# Designing a nanobody against a bacterial Fic family protein

Target, a bacterial Fic family protein: MSEKRELKETLLFEKNHRIHGGIYHKMQVDFAYNSNHIEGSRLTHEQTCYIFETQSVDGAVFVNDVFETANHFRCLDWVLDTISEPLSEEYVKQMHRILKAGLMTQQNPEVVIGDYKKYANVVGGIETAKPGEVSAQMAQLLQTYQNLQQPDFYEIAWFHMAFEKIHPFYDGNGRVGRLLLLKMCLENDIVPFYINSESKMFYYAGLKEWQTQGKPNRLLDVFLSMQDDMKAVLDYFEIDYDHTETTASTLAEQHKKWKL

Starting nanobody, numbered sequentially along the chain: QVQLVESGGGLVQAGGSLRLSCAASGFRLYLHTIAWFRRAPGKEREFVAYISAGDGSTEYTDSVKGRFTISRDHAKNTVSLQMNSLRPEDTAVYYCAKEIKIFGETHYYWGQGTRVTVSA

A model of the two together, with the target as the first chain:
């Protein structure tokens, strides 16, 4: 009676068989709710769950909040179907196309869907990559990742920090970056995680500290804490995973010479 | 999964005080809702107190209100239960627990417990 289930196989099985009440259902709802809520969605967790289960809404809601939720569900499905495909600029751009599909964008000529931004911006008081520099910086980021033999937790976290610093799209960078975290975790057999909305300010502070001061510990603390919550969920569903423990300080010390 | 480790239990006379501590390595306790439960001899585990993730709001069971205080220390990565004016009926094994929610149901991941004995 020992059934040690593997996470990727279980996610694909439950998705393809439309199984509710398992890890796939929980991840779809929780990833969509928390990632969209960080970006200002006003839908509740209950409303997100209802949309997933019924493909309908109850009550008055903002239309783009619903579209963003449905797009997140479709994008996560696409990630699961494409775990084996290597990351590329086209993969990243396709993720943006799926996430931004069909939104009601009123009188916004700056909207560029599925391609890099055309206008400069500032995020959290930090200058991001200029539009003319985005393609070169994204190509370098992806090549750095592709040259890693076995990307580990620190390197995946570093990629996320660097991706958000580049800020390649006009909008949607947060959602794309967090789904890329999921993709990178799954393709490397690392337990995935989402940032709960209650940790938003700690997450942003961690990004800023790493981007401006080279100090990774705060972001790594947030990521490790969110991953521990996912490990508890995997235990509940009797899904096997690597039980090796680490700390932000241990990871930072092991990667001390890594300068990007 | 990182384990929660309780400490600070012991023998104390009625009217005395104890401070229990819950620690973890590898994740930050203030990012999680942490609760204390207790199990008296021959009884079921019962809720004592919790401290919420993020804003740190607290809740206590009625029998300990005004006597017990739950708090957290970010620098030490601990959650503590200060127990004052202890009574013999507070005798129990005290457990620290991390809360998770699965489809609206609350589940707890438990530490090993620390024994508190309050003598008359």
């Amino acid at each position: 009676m020992s059934e040690k289930r593997e996470l990727k196989e279980t996610l694909l099985f439950e998705k393809n068989h439309r199984i509710h009440g398992g890890i796939y259902h929980k991840m779809q709802v929780d990833f969509a709710y928390n990632s969209n809520h960080i970006e200002g969605s006003r839908l509740t967790h209950e409303q997100t769950c209802y949309i997933f289960e019924t493909q309908s809404v109850d009550g008055a809601v903002f239309v783009n909040d619903v579209f963003e939720t449905a797009n997140h569900f479709r994008c996560l499905d696409w990630v699961l179907d494409t775990i084996s495909e290597p990351l590329s600029e086209e993969y990243v751009k396709q993720m943006h196309r799926i996430l931004k599909a069909g939104l009601m964008t009123q009188q916004n000529p700056e909207v560029v869907i599925g391609d890099y931004k055309k206008y400069a911006n500032v995020v959290g008081g930090i200058e991001t990559a200029k539009p003319g520099e985005v393609s070169a910086q994204m190509a370098q980021l992806l090549q750095t990742y592709q040259n890693l033999q076995q990307p580990d937790f620190y390197e995946i976290a570093w990629f996320h920090m660097a991706f958000e610093k580049i800020h390649p799209f006009y909008d949607g960078n947060g959602r794309v970056g967090r789904l890329l975290l999921l993709k990178m975790c799954l393709e490397n057999d690392i337990v995935p995680f989402y940032i709960n909305s209650e940790s938003k300010m700690f997450y942003y502070a961690g990004l800023k500290e790493w981007q401006t001061q080279g100090k990774p510990n705060r972001l790594l603390d947030v990521f490790l804490s969110m991953q521990d919550d996912m490990k508890a969920v995997l235990d509940y569903f009797e899904i096997d995973y690597d039980h090796t423990e680490t700390t932000a300080s241990t990871l930072a010390e092991q990667h001390k010479k890594w300068k990007l | 999964q990182v384990q929660l480790v309780e400490s600070g239990g012991g023998l104390v006379q009625a009217g005395g005080s104890l401070r229990l501590s819950c620690a973890a390595s590898g994740f930050r306790l203030y990012l999680h809702t942490i609760a204390w439960f207790r199990r008296a001899p021959g009884k079921e585990r019962e809720f004592v107190a919790y401290i919420s993730a993020g804003d740190g709001s607290t809740e206590y069971t009625d029998s300990v209100k005004g006597r017990f205080t739950i708090s957290r220390d970010h620098a030490k990565n601990t959650v503590s239960l200060q127990m004052n004016s202890l009574r013999p009926e507070d005798t129990a094994v005290y457990y620290c627990a991390k809360e998770i929610k699965i489809f609206g149901e609350t589940h707890y991941y438990w530490g090993q417990g620390t024994r508190v004995t309050v003598s008359a």

Every structure and effect on binding described here comes from computation rather than experiment.

## Design 1

Problem: What's the likely effect of Arg28Lys + Tyr30Phe in the nanobody's CDR1?

Solution: Likely a gain in binding, making this the incumbent. Lys28 keeps arginine's contact with target Asp221 and its backbone hydrogen bond to target Ser225, and adds a salt bridge to Asp221. Phe30 rests against target Phe202, as tyrosine did. The new charge pair may explain the gain, but neither mutation is tested alone.

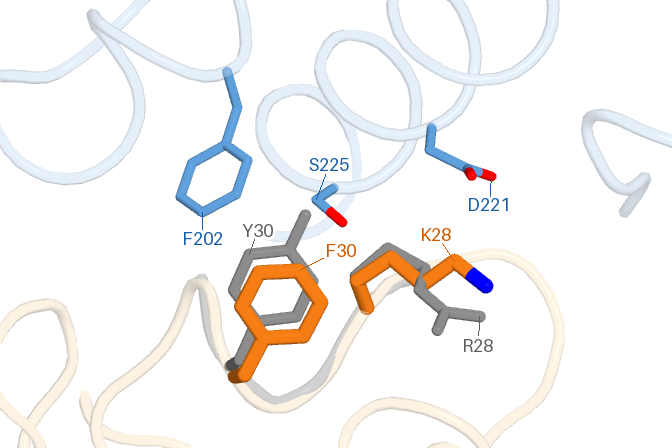
Arg28Lys + Tyr30Phe, with old side chains gray, new ones orange, and target Phe202, Asp221 and Ser225 blue. Dashes in these pictures mark polar contacts in a single prediction; some don't hold up in repeat predictions, and the text doesn't count them.

## Design 2

Problem: Ile102Tyr, in CDR3, would impair recognition of the target. True?

Solution: True, predicted recognition is severely impaired. Ile102 nestles against target Lys26, Tyr236 and Phe237, whereas the variant cannot be placed reliably. A larger ring with a polar tip may not fit this largely hydrophobic spot. Isoleucine stays.

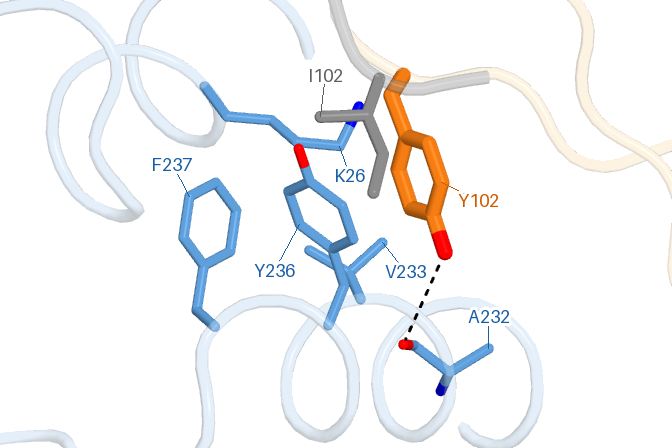
Ile102Tyr beside target Lys26, Val233, Tyr236 and Phe237.

## Design 3

Problem: What does Gly26Gln + Lys28Tyr + His107Ser do to binding?

Solution: It greatly weakens predicted binding and is dropped. In the incumbent's CDR1, Gly26 grazes target Leu224, Thr246 and Thr247, and Lys28 pairs with target Asp221. His107 in CDR3 lies against target Tyr236. Tyrosine cannot form the salt bridge and serine offers less surface, but without a dependable model of the complex, the cause is uncertain.

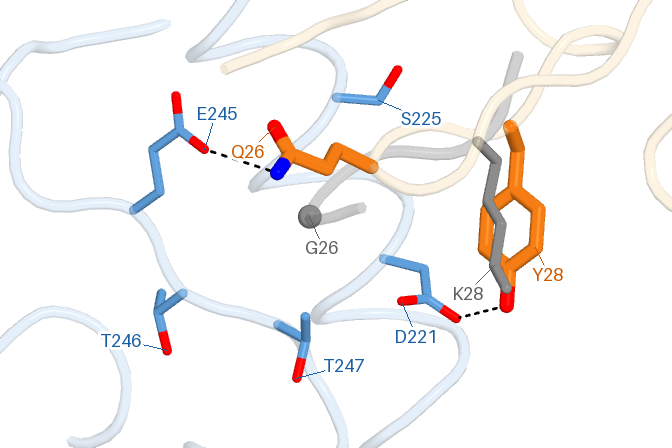
Gly26Gln + Lys28Tyr near target Asp221, Ser225, Thr246 and Thr247.

## Design 4

Problem: Is Lys28Asn + Ile102Phe + His107Lys predicted to improve on the incumbent?

Solution: No, it is a large step backward, and the incumbent stands. No convincing binding arrangement emerges. Asparagine removes the charge facing target Asp221, and lysine replaces the ring beside target Tyr236. A second poor result with an aromatic residue at binder position 102 suggests crowding, though any of the mutations could contribute.

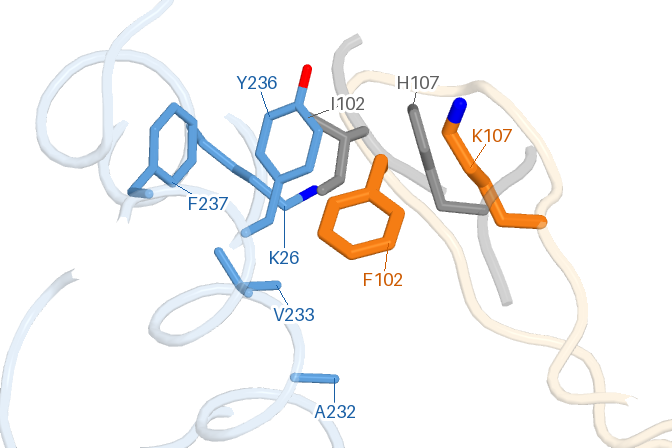
Ile102Phe + His107Lys near target Lys26, Tyr236 and Phe237.

## Design 5

Problem: Should Ser52Pro + Lys101Tyr + His107Arg be considered a gain-of-binding variant?

Solution: No, predicted binding falls sharply, so it is discarded. Ser52 in CDR2 has no lasting target contact, but proline could distort its loop. In CDR3, Lys101 makes a backbone hydrogen bond to target Lys26, and His107 meets target Tyr236. The variant's placement is too uncertain to show which contacts survive.

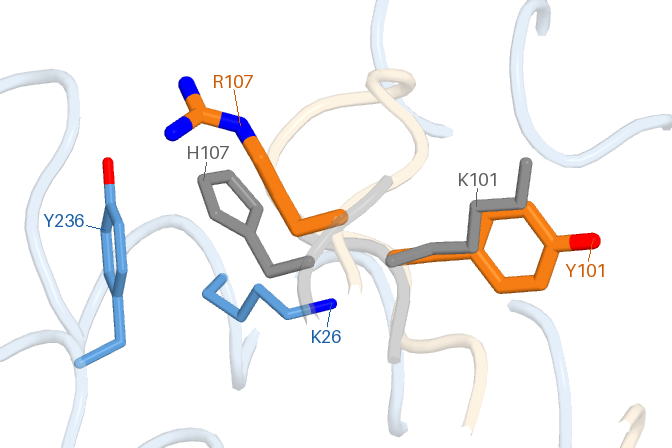
Lys101Tyr + His107Arg beside target Lys26 and Tyr236.

## Design 6

Problem: Could you help me understand how Ile100Leu, in CDR3, affects recognition?

Solution: Predicted recognition suffers, so isoleucine remains. Leucine keeps the contact with target Ala232 and also reaches Val233, but the binder's Ile102 loses touch with target Phe237. Moving the side chain's branch point may nudge the loop out of its best fit.

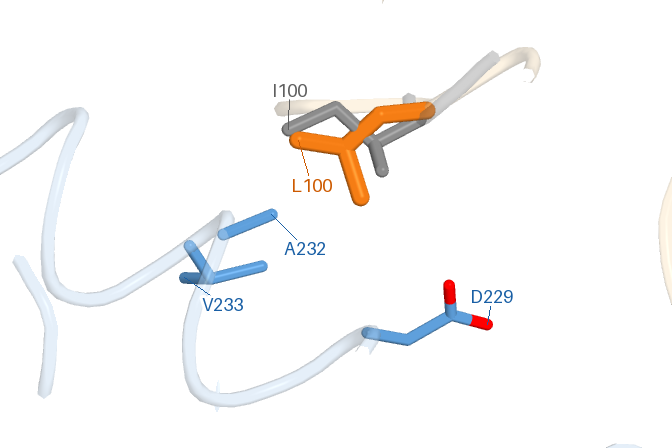
Ile100Leu beside target Asp229, Ala232 and Val233.

## Design 7

Problem: What's the likely effect of Ala53Ile, in CDR2?

Solution: Likely a gain in binding, and this becomes the incumbent. Both residues touch target Glu198. The larger isoleucine probably covers more of that glutamate, whose side chain has a nonpolar stem beneath its charged tip.

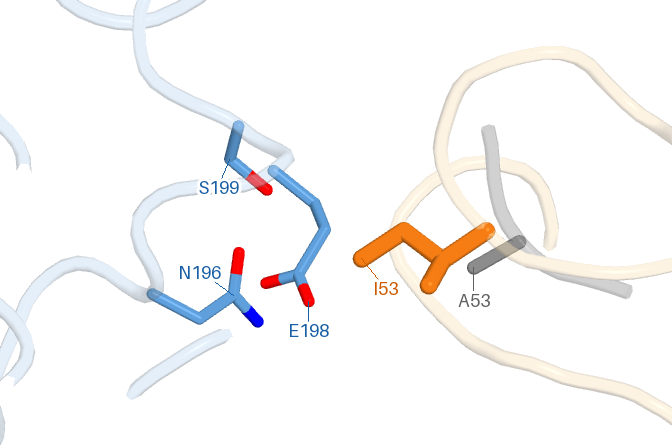
Ala53Ile near target Asn196, Glu198 and Ser199.

## Design 8

Problem: Ile53Gln + Tyr109His would impair recognition. True?

Solution: Not true; predicted recognition stays about steady, and the incumbent is retained. Gln53 still meets target Glu198. In CDR3, His109 gives up tyrosine's packing against target Ala232 and its hydrogen bond to that residue's backbone, while binder Gln1 picks up target Lys231. Tyr109's contacts may be dispensable, or their loss may be offset.

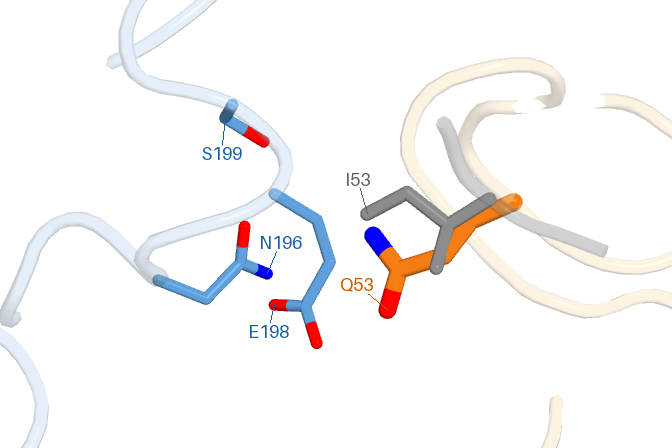
Ile53Gln near target Asn196, Glu198 and Ser199.

## Design 9

Problem: What does Glu105Lys, in CDR3, do to binding?

Solution: It strengthens predicted binding and is carried forward. Neither residue touches the target consistently, so direct contacts do not explain the gain. Swapping negative charge for positive might suit a site with several acidic residues.

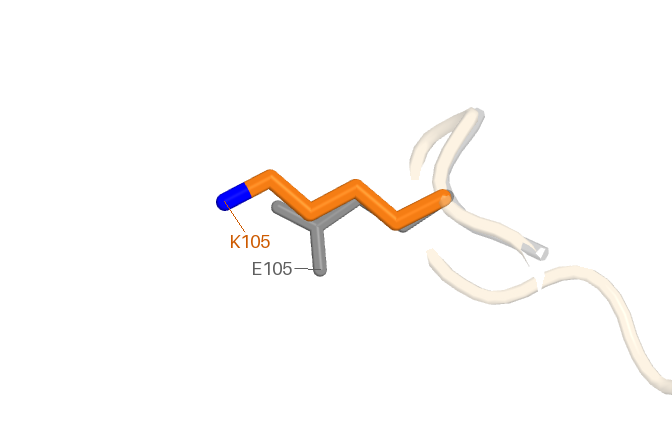
Glu105Lys, with no target residue close enough to be drawn.

## Design 10

Problem: Would you tell me whether His32Asn + Phe103Thr is predicted to improve on the incumbent?

Solution: No, it is a major step backward and is set aside. His32 in CDR1 leans on target Ser225 and hydrogen-bonds to Asp229; asparagine only brushes them. Phe103 in CDR3 covers target Gly21, His25, Lys26 and Phe237, whereas threonine meets Tyr236 and Phe237. Binder Phe27 also loses its contacts with target Ser225 and Asp228, and binder Lys28 its salt bridge, suggesting that CDR1 loosens more widely.

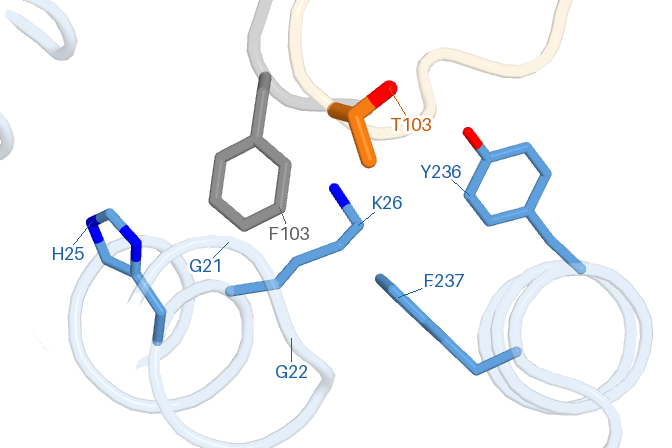
Phe103Thr among target Gly21, His25, Lys26, Tyr236 and Phe237.

## Design 11

Problem: Should Lys101Leu + Thr106Pro + Tyr109Val, all in CDR3, count as a gain-of-binding variant?

Solution: Yes, it gains predicted binding and becomes the incumbent. Leu101 preserves the hydrogen bond to target Lys26, which uses the binder's backbone. Pro106, like threonine, has no persistent contact. Val109 loses tyrosine's hydrogen bond and only skims target Ala232, while binder Ile102 gains target Val233. Proline may steady a favorable loop shape, but no single mutation can be credited.

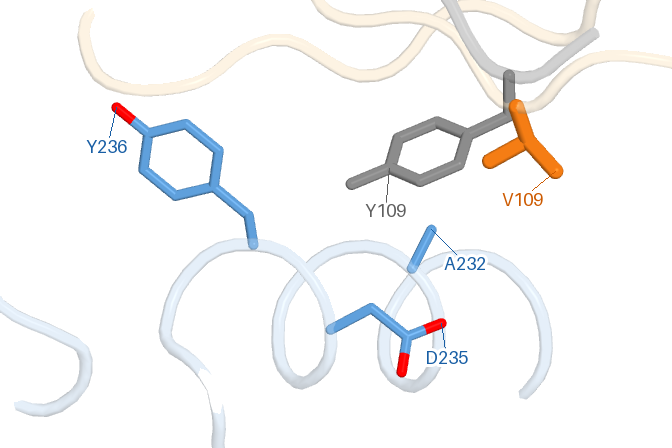
Tyr109Val near target Ala232, Asp235 and Tyr236.

## Design 12

Problem: Could you explain the effect of Ile100Lys + Phe103Gly on recognition?

Solution: Predicted recognition suffers badly, and neither mutation is kept. Ile100 sits against target Asp229, Ala232 and Val233, and Phe103 against target Gly21, His25 and Lys26. The variant finds no trustworthy orientation, plausibly because lysine brings charge into a partly nonpolar patch while glycine removes the ring entirely.

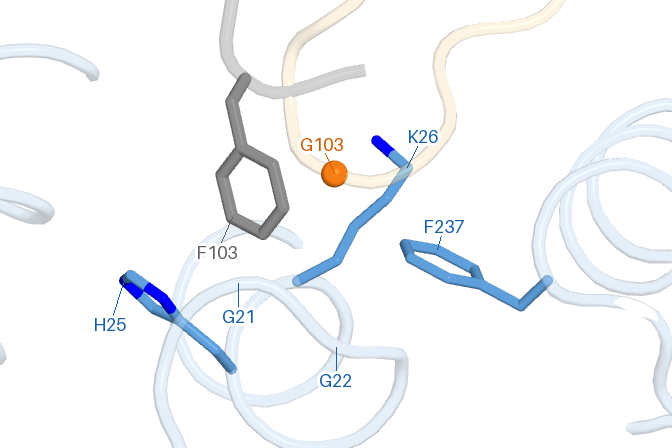
Phe103Gly, laid onto the earlier design's pose, near target Gly21, His25, Lys26 and Phe237.

## Design 13

Problem: What's the likely effect of Ile53Asn + Phe103Met?

Solution: Likely a loss in binding, so the incumbent holds. Asn53 still touches target Glu198. Met103 retains target His25 and Lys26 but loses Gly21. A flexible chain may cover this surface less well than a flat ring, although Asn53 could also be responsible.

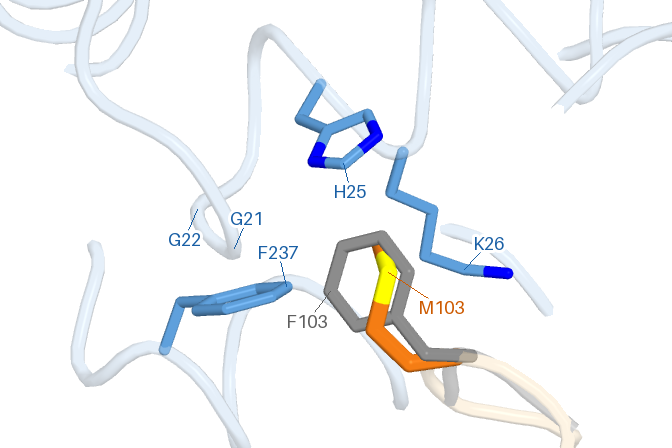
Phe103Met beside target Gly21, His25 and Lys26.

## Design 14

Problem: Ile53Arg + Leu101Gln would impair recognition. True?

Solution: Not true; predicted recognition is essentially unchanged, and the incumbent stays. Arg53 contacts target Asn196 and Glu198 and forms salt bridges with Glu198 and Asp229. Gln101 keeps the backbone bond to target Lys26, and binder His32 gains a hydrogen bond to the backbone of target Ser225. The cost of stripping water from charged groups may cancel these additions.

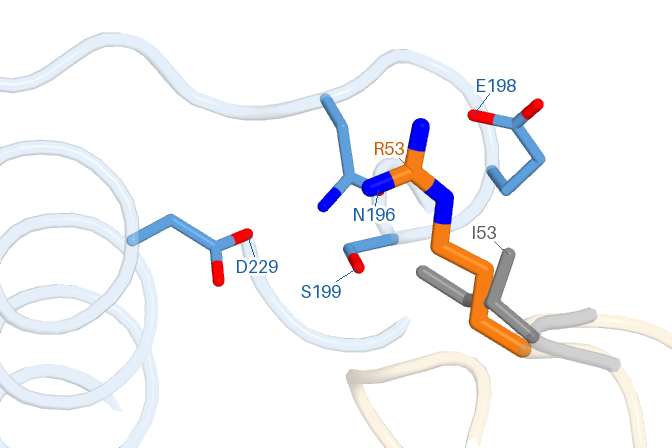
Ile53Arg near target Asn196, Glu198 and Asp229.

## What this target wants from a binder

Design 11 is the best overall, with predicted binding far better than the starting nanobody's and a confidently modelled interface. It carries Arg28Lys + Tyr30Phe + Ala53Ile + Lys101Leu + Glu105Lys + Thr106Pro + Tyr109Val.

Final sequence: QVQLVESGGGLVQAGGSLRLSCAASGFKLFLHTIAWFRRAPGKEREFVAYISIGDGSTEYTDSVKGRFTISRDHAKNTVSLQMNSLRPEDTAVYYCAKEILIFGKPHYVWGQGTRVTVSA

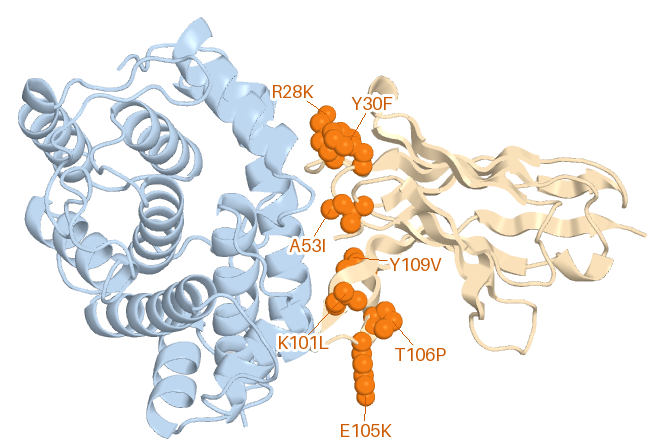
The final complex, with the target pale blue, the binder pale orange and side chains that differ from the start as orange spheres.

The predictions favor hydrophobic packing combined with polar partners for the target's aspartates. In CDR1, Phe27, Phe30 and Leu31 cover the surface around target Phe202 and Ser225. Binder Lys28 pairs with target Asp221, His32 with Asp229, and Lys98 with Asp228 and Asp229.

In CDR3, they favor isoleucine at 100 and 102 against the target helix spanning Ala232 to Phe237, and phenylalanine at 103 against target His25 and Lys26. Binder position 101 bonds through its backbone and accepts varied side chains, and 109 need not be aromatic. Isoleucine outperforms alanine at 53, as lysine does glutamate at 105.

The predictions disfavor leucine at 100 and tyrosine at 102. Replacing His32, Phe103 or His107, or removing the charge at 28, also looks risky, though that evidence comes only from combined mutations.